The starting design was a 124-residue nanobody (VHH) modelled against an orphan protein from Pseudoalteromonadaceae, with all three of its CDR loops resting on a largely helical surface. Every structure and effect reported here came from computational prediction, and none was measured.

Target sequence: MSDIQFLNVDLEIESKQDIAQLVSDLGKSAMVLHYDKDETRQLARIEANIDVTSPDSAINHLCELIESCSRNALKQWLTCTKRTFDIGFQSGRNPKCFNQALHADTLLRISAIGAGIEITLYPVE

Starting nanobody: DVQLVESGGGLVQAGGSLRLSCAASGFTIAVFYMYWGRQAPGKGREWVSGIVGINGRTAYASSVKGRFTISRDNAKNTLYLQMNNLKPEDTALYYCARKDYFPDGSPEGGYDHWGQGTQVTVSS

The predicted pose of the binder on its target:
């Protein structure tokens, strides 16, 4: 493993209230990697389709899923205390310069749904 | 289907006020960047004011700041523009719009999803 590459984007959500309808709606078109709940909180991690080729395209896909959720699911989205796109990269030695960009419209879209960005770099080996 | 229907325009004397409404259907306005634009006769389109999704942050063109207020009622899925101290140069077709983010499917209309507009005419 010597090449830098984009892996995927995971949507991380957490709420002190129920998010079962939100998770169900998102699960129709995305992969729900994790959904845990206890007395104090519910949290989930949802991943974009594995055919995404860039952070920008993955985030736009996930934003579309949020925007098109049922009204009840969107009420749950509004209760979330965490709404984060986690952009995953594999570290590596090549290429010497590796760029990934989010377009300005993508940044506006992220902000409009009340989400943030997190970057996760996985080490070589 | 996405629809935006503006209302509340009309003829008003300078110094007067109007409140425009934009009823949205087919989507939930609370999670989109929504905005008002206008087009005066013989001029290009002008962005007037916008409101950013969940955080509700607003912005205004310098020509209307302090006189216009964008707002919304998310329960009614409706966007508003309160226009105070109107001037003859505010005369225009006013339209509301939803920012469209799908790159290869940019719909004709070129400027996101928008309604047919409502005419505002300010007489001296």
């Amino acid at each position: 493993m010597s090449d830098i590459q984009f892996l995927n984007v995971d949507l991380e959500i957490e709420s002190k209230q129920d998010i079962a309808q939100l998770v169900s709606d998102l699960g129709k078109s995305a992969m729900v990697l994790h959904y845990d709940k206890d007395e104090t909180r519910q949290l989930a991690r949802i991943e974009a389709n594995i055919d995404v080729t860039s952070p920008d395209s993955a985030i736009n896909h996930l934003c579309e899923l949020i925007e098109s959720c049922s009204r009840n699911a969107l009420k749950q989205w509004l209760t979330c205390t965490k709404r984060t796109f986690d952009i995953g990269f594999q570290s590596g030695r090549n290429p010497k310069c590796f760029n990934q960009a989010l377009h300005a419209d993508t940044l506006l879209r992220i902000s409009a749904i009340g989400a943030g960005i997190e970057i996760t770099l996985y080490p070589v080996e | 289907d996405v629809q935006l229907v503006e209302s509340g325009g009309g003829l008003v004397q300078a110094g007067g006020s109007l409140r425009l409404s934009c009823a949205a259907s087919g989507f939930t306005i609370a999670v989109f960047y929504m905005y008002w634009g206008r087009q005066a006769p013989g001029k290009g389109r002008e962005w007037v004011s916008g409101i950013v999704g969940i955080n509700g942050r607003t912005a205004y063109a310098s020509s209307v700041k302090g006189r216009f207020t964008i707002s919304r009622d998310n329960a009614k899925n409706t966007l508003y523009l309160q226009m105070n101290n109107l001037k003859p140069e505010d005369t225009a077709l006013y339209y509301c719009a939803r920012k469209d983010y799908f790159p290869d499917g940019s719909p004709e209309g070129g400027y996101d999803h928008w309604g047919q507009g409502t005419q505002v005419t300010v007489s001296s």

Residues are numbered sequentially along each chain, without an antibody numbering scheme. In CDR1, Thr28 lay against target Leu74, Val31 and Phe32 against target Glu67, and Tyr33 against target Leu108. In CDR2, Val52 and Ile54 covered a patch around target Ala112 and Ile113, while Asn55 hydrogen-bonded to target Ser111. In CDR3, Lys99 formed a salt bridge with target Asp105, and Tyr101 leaned on target Arg109. Each mutant was built on and compared with the best design so far, called the template.

The first mutant, V31Y, replaced a CDR1 valine that touched target Glu67 and Ile113. Its complex was predicted to be far looser than the template's, and the edit was dropped. No reliable pose emerged, so the cause can only be inferred: a site that held a small branched side chain may have lacked room for a phenol ring.

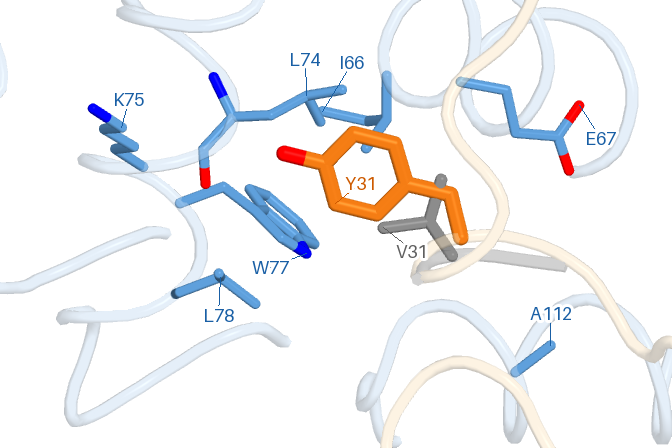
V31Y laid onto the earlier pose near target Glu67, Leu74 and Trp77, with the old side chain gray, the new one orange and target residues blue. These views use one predicted model apiece and draw its polar contacts as dashes; a bond that most other predictions lack is treated as absent in the text.

In A30I+F32R+G53Y, the original Ala30 and Gly53 had only grazed target Ala112, while Phe32 had rested on target Glu67. With these edits predicted affinity fell steeply, and the template stayed. The mutant could not be placed with confidence. Tyrosine in place of a glycine so near the target might have crowded CDR2, but the three edits could not be judged separately.

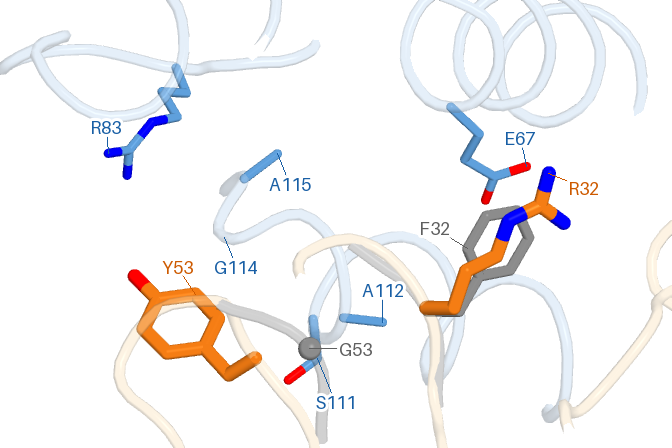
F32R and G53Y, with target Glu67, Arg83, Ser111 and Ala112.

F32H+G110S changed the same phenylalanine beside target Glu67, along with a CDR3 glycine that had no stable contact. This sequence was predicted to bind more tightly and became the template. His32 still lay against Glu67, and Ser110 found no steady partner. A smaller, polar ring plausibly suited a carboxylate neighbour better than a phenyl ring did, although serine could also have helped by restricting the flexibility of CDR3.

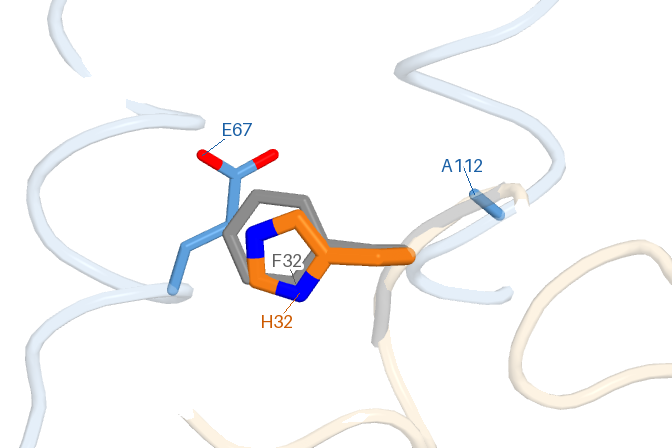
F32H, with target Glu67 and Ala112.

A30I+P103D+E108S altered the alanine that skimmed target Ala112, a CDR3 proline with no lasting contact, and a CDR3 glutamate pressed close to target Asp105. Introducing the three raised predicted binding, and all were carried forward. Ile30 now reached target Leu78, binder Ser108 hydrogen-bonded to target Asp105, and binder Asp103 made no consistent contact. Both the new hydrophobic contact and the exchange of acid-to-acid repulsion for a hydrogen bond were plausible sources of the gain, but neither was isolated.

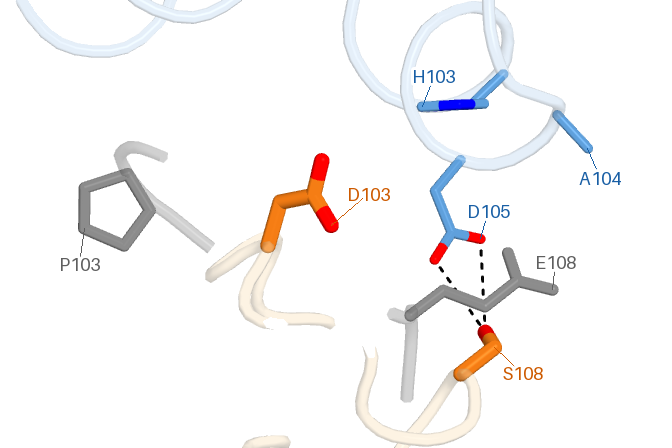
E108S and P103D, with target His103, Ala104 and Asp105.

I30F+V31R+Y101H replaced three contacting residues: Ile30 on target Leu78, Val31 on target Glu67, and Tyr101 on target Asp105 and Arg109. The mutant showed a large loss of predicted affinity and was set aside. It yielded no dependable pose. Two neighbouring CDR1 side chains had grown while a CDR3 ring had shrunk, and any of these changes might have spoiled the fit.

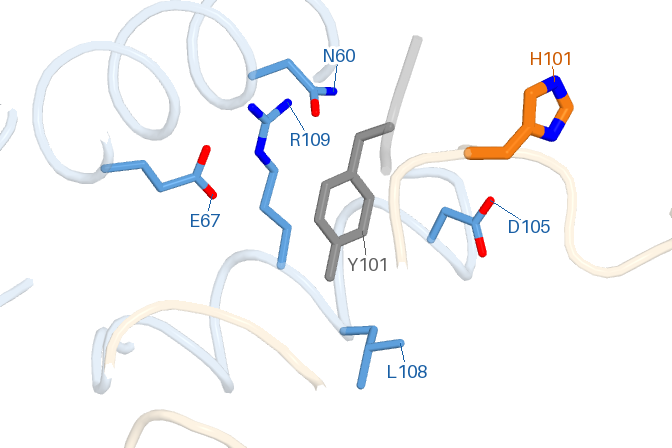
Y101H laid onto the earlier pose, with target Asp105, Leu108 and Arg109.

V31R was then made alone, at the valine adjoining target Glu67. Modelled engagement of the target was greatly reduced relative to the template, which was retained. Again no convincing complex formed. Arginine beside glutamate might suggest a salt bridge, but such a pair needs space and suitable geometry. Taken with V31Y, the result suggested that position 31 could not house a large side chain, whether aromatic or charged.

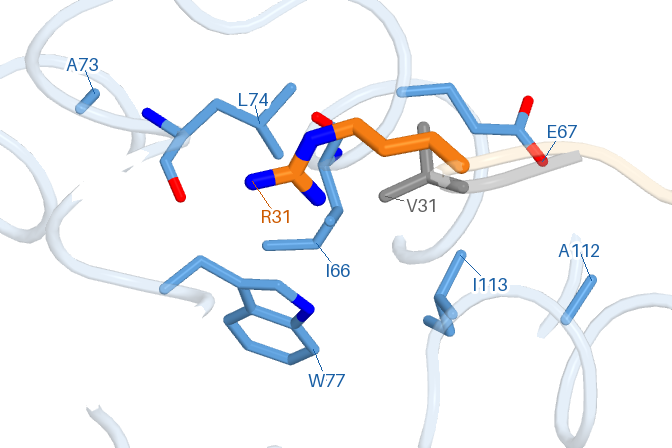
V31R laid onto the earlier pose, with target Glu67, Leu74, Trp77 and Ile113.

S108D put an acid in place of the binder serine that hydrogen-bonded to target Asp105. The complex was predicted to be about as tight as the template's, and serine was kept. Binder Asp108 had no persistent contact with the target. The hydrogen bond therefore seemed to be worth little, and aspartate, being shorter than the original glutamate, may have stayed far enough from Asp105 to escape repulsion.

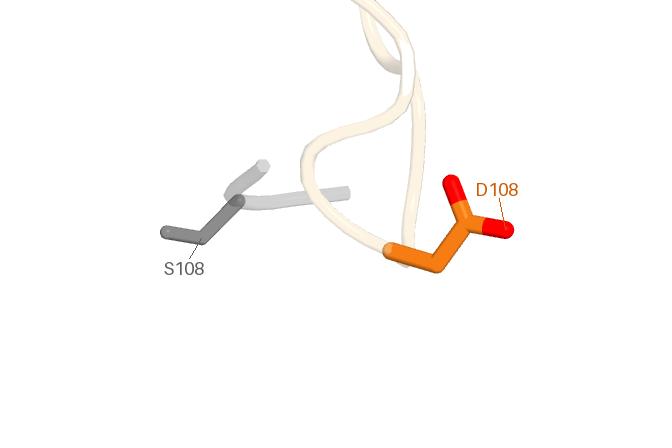
S108D, with the old binder laid onto the new pose and no target residue near enough to be drawn.

Y33H+Y101K exchanged two tyrosines, Tyr33 against target Leu108 and Tyr101 against target Asp105 and Arg109. With this pair computed affinity dropped sharply, and neither edit was kept. The new contacts nevertheless looked attractive. His33 touched target Leu108, Ser111 and Ala112, hydrogen-bonding to the serine and to the leucine's backbone, and Lys101 formed a salt bridge with target Asp105. Binder Val31 and Phe102 also gained contacts, whereas Val52 and Ile54 lost some. The added polar bonds apparently did not repay the loss of two broad rings and part of the CDR2 packing, though each edit's share was unknown.

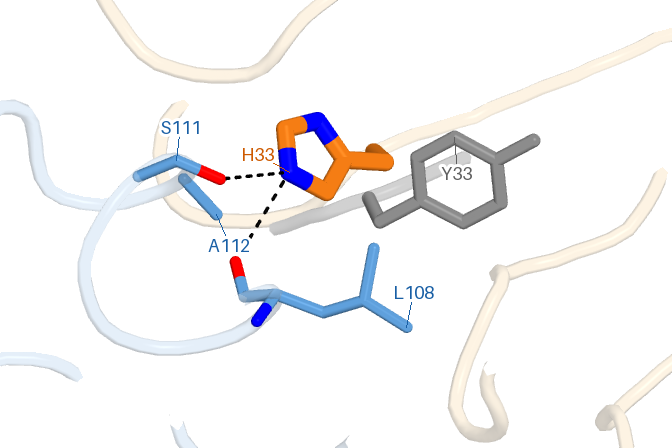
Y33H, with target Leu108, Ser111 and Ala112.

Y101L changed only the tyrosine lying across target Asp105 and Arg109. The sequence was predicted to bind far more loosely and was not taken further. No trustworthy pose was obtained. Leucine is hydrophobic but shorter and branched, so the position probably required the reach or flat face of a ring as well as nonpolar character.

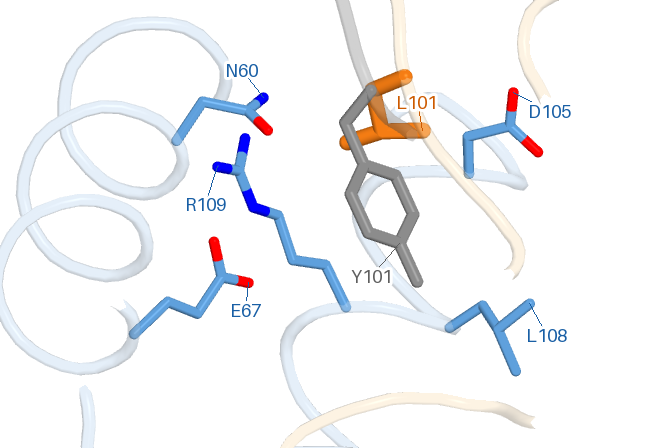
Y101L, with target Asn60, Asp105 and Arg109.

Y101G removed altogether the side chain that met target Asp105 and Arg109. Introducing it lowered predicted binding severely, leaving the template unchanged. The binder's placement became uncertain. Glycine offered no surface to replace the ring and may also have made CDR3 more mobile.

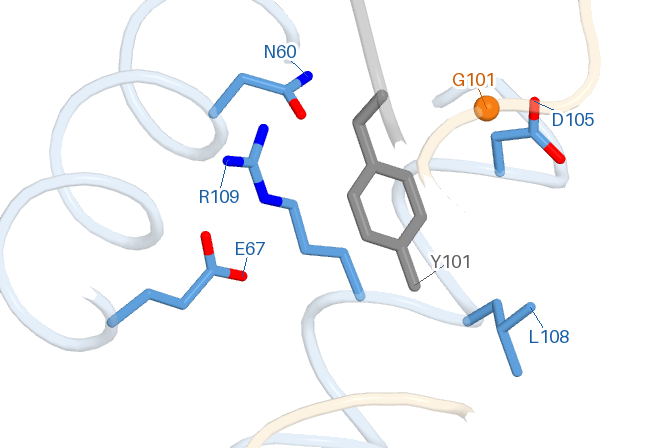
Y101G laid onto the earlier pose, with target Asp105, Leu108 and Arg109.

Y101F took just the hydroxyl from the same tyrosine beside target Asp105 and Arg109. The mutant gave a loss of predicted affinity, smaller than with leucine or glycine, and tyrosine stayed. Phe101 still touched both target residues. The ring thus seemed sufficient to preserve the pose, while the hydroxyl added something in these polar surroundings that the contacts did not reveal.

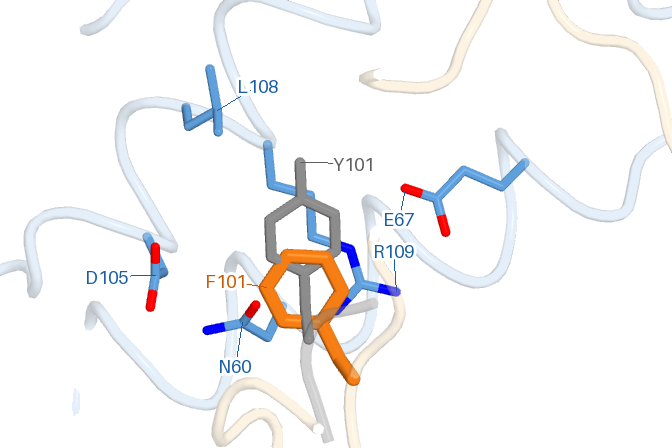
Y101F, with target Asn60, Glu67, Asp105 and Arg109.

H32R+Y101F combined that edit with replacement of the binder histidine resting on target Glu67. Predicted engagement was reduced relative to the template, and the pair was discarded. Phe101 kept the ring's contacts, while Arg32 formed a salt bridge with Glu67 but also came close to the like charge of target Arg109. Attraction and repulsion may have offset each other. Since Y101F was unfavorable alone, the result showed only that arginine did not rescue it.

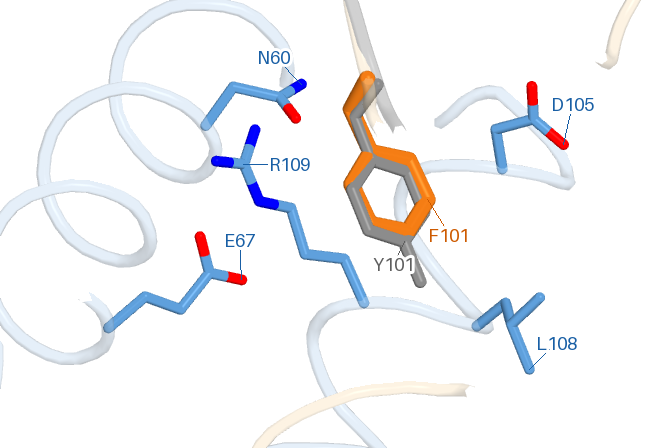
Y101F in the double mutant, with target Glu67, Asp105 and Arg109.

F102S replaced a CDR3 phenylalanine that had no regular contact with the target. The resulting complex was predicted to be tighter, and this mutant became the template. Ser102 merely brushed target Asn60 and Arg109. Elsewhere, binder Asp104 gained a backbone hydrogen bond to target His103, while binder Val52 lost contact with target Leu108 and binder Ser108 lost its bond to target Asp105. The benefit was probably indirect, with removal of a bulky, unengaged ring letting CDR3 settle differently.

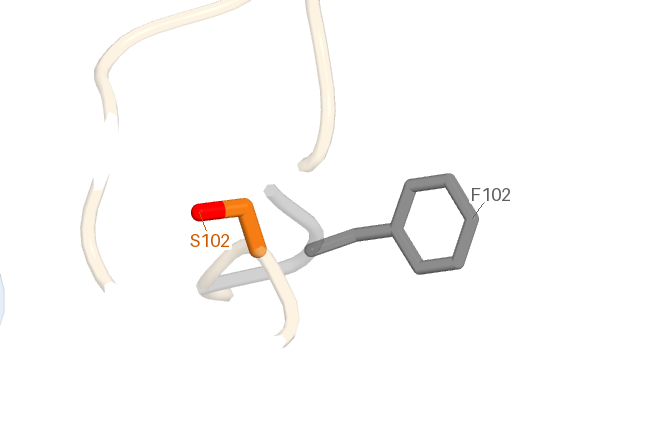
F102S, with no target residue near enough to be drawn.

N55D+Y101D+S106R placed charges at three binder sites: Asn55, hydrogen-bonded to target Ser111; Tyr101, against target Asp105 and Arg109; and Ser106, against target His103. With these edits predicted affinity fell a long way, and the template stood. No pose could be assigned with confidence. Losing the ring at 101 and putting an acid near Asp105 was a likely cause, given the single edits at that position, but the other two changes may have contributed.

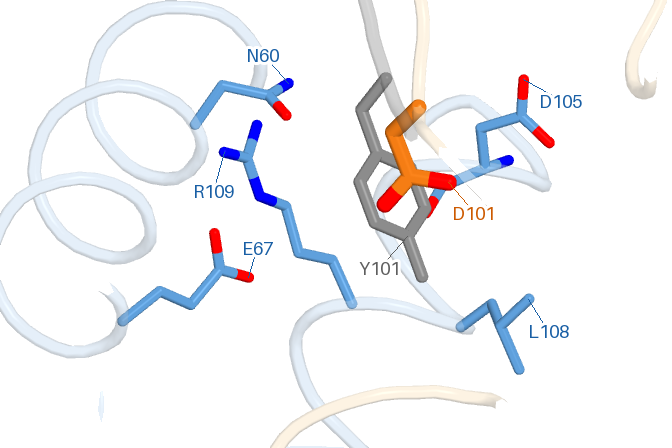
Y101D, with target Asp105, Leu108 and Arg109.

N55W substituted tryptophan for the CDR2 asparagine bonded to target Ser111. The sequence was predicted to bind more loosely, so asparagine was retained. Trp55 lay against target Gly114 without the hydrogen bond, and binder Val52 shifted its contact from target Ser111 to Ala112. A large ring on a glycine was presumably a poor substitute for a small, well-placed polar contact.

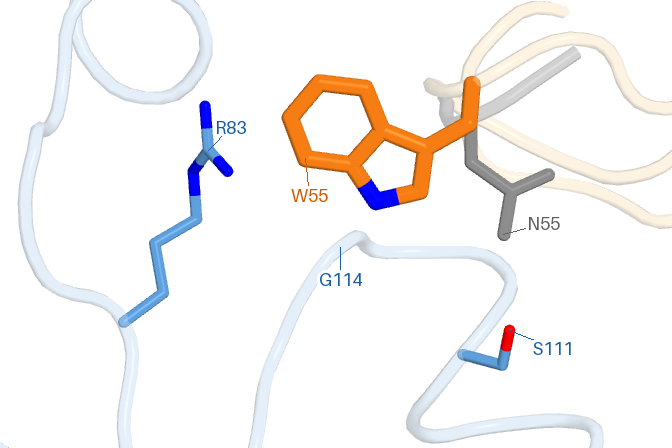
N55W, with target Arg83, Ser111 and Gly114.

The best design overall was the template reached with F102S, which carried A30I+F32H+F102S+P103D+E108S+G110S. Its predicted binding was far better than that of the starting nanobody, and its interface was modelled with confidence.

Final nanobody: DVQLVESGGGLVQAGGSLRLSCAASGFTIIVHYMYWGRQAPGKGREWVSGIVGINGRTAYASSVKGRFTISRDNAKNTLYLQMNNLKPEDTALYYCARKDYSDDGSPSGSYDHWGQGTQVTVSS

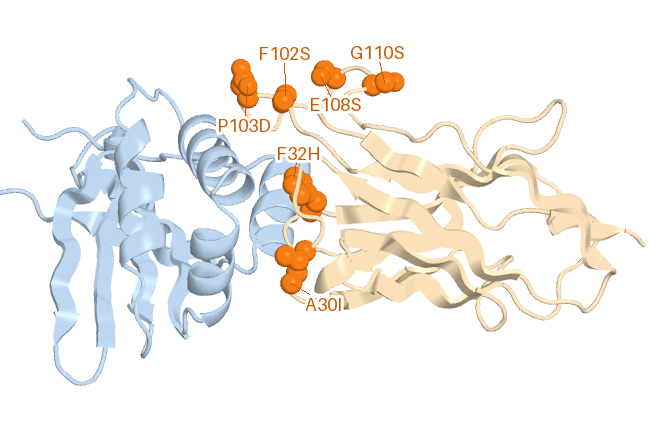
The whole final complex, with the target pale blue, the binder pale orange and the side chains that differ from the start as orange spheres.

Against this target, the predictions favored a binder that covered the exposed hydrophobic residues and met the neighbouring charges with well-fitted partners. In CDR1, this meant Thr28 on target Leu74, aliphatic Ile30 on target Leu78, compact Val31 and polar His32 at target Glu67, and aromatic Tyr33 on target Leu108. In CDR2, hydrophobic Ile54 spanned target Leu78, Ile113 and Gly114 and shared a backbone hydrogen bond with target Ala112, while Val52 and the hydrogen-bonding Asn55 met target Ser111. In CDR3, positively charged Lys99 paired with target Asp105, Tyr101 lay across target Asp105 and Arg109, and Asp104 and Ser106 engaged target His103. Binder Thr28, Val52, Ile54, Lys99 and Asp104 were never varied, so their roles rested on the modelled contacts alone.

The clearest predicted preferences in the binder were for a small side chain at 31, tyrosine over even phenylalanine at 101, asparagine over tryptophan at 55, and serine over phenylalanine at 102. The predictions disfavored bulk at 31 and any loss of the ring at 101, and they suggested caution with a long acidic side chain beside target Asp105. They gave no support to trading a well-seated tyrosine for additional salt bridges or hydrogen bonds.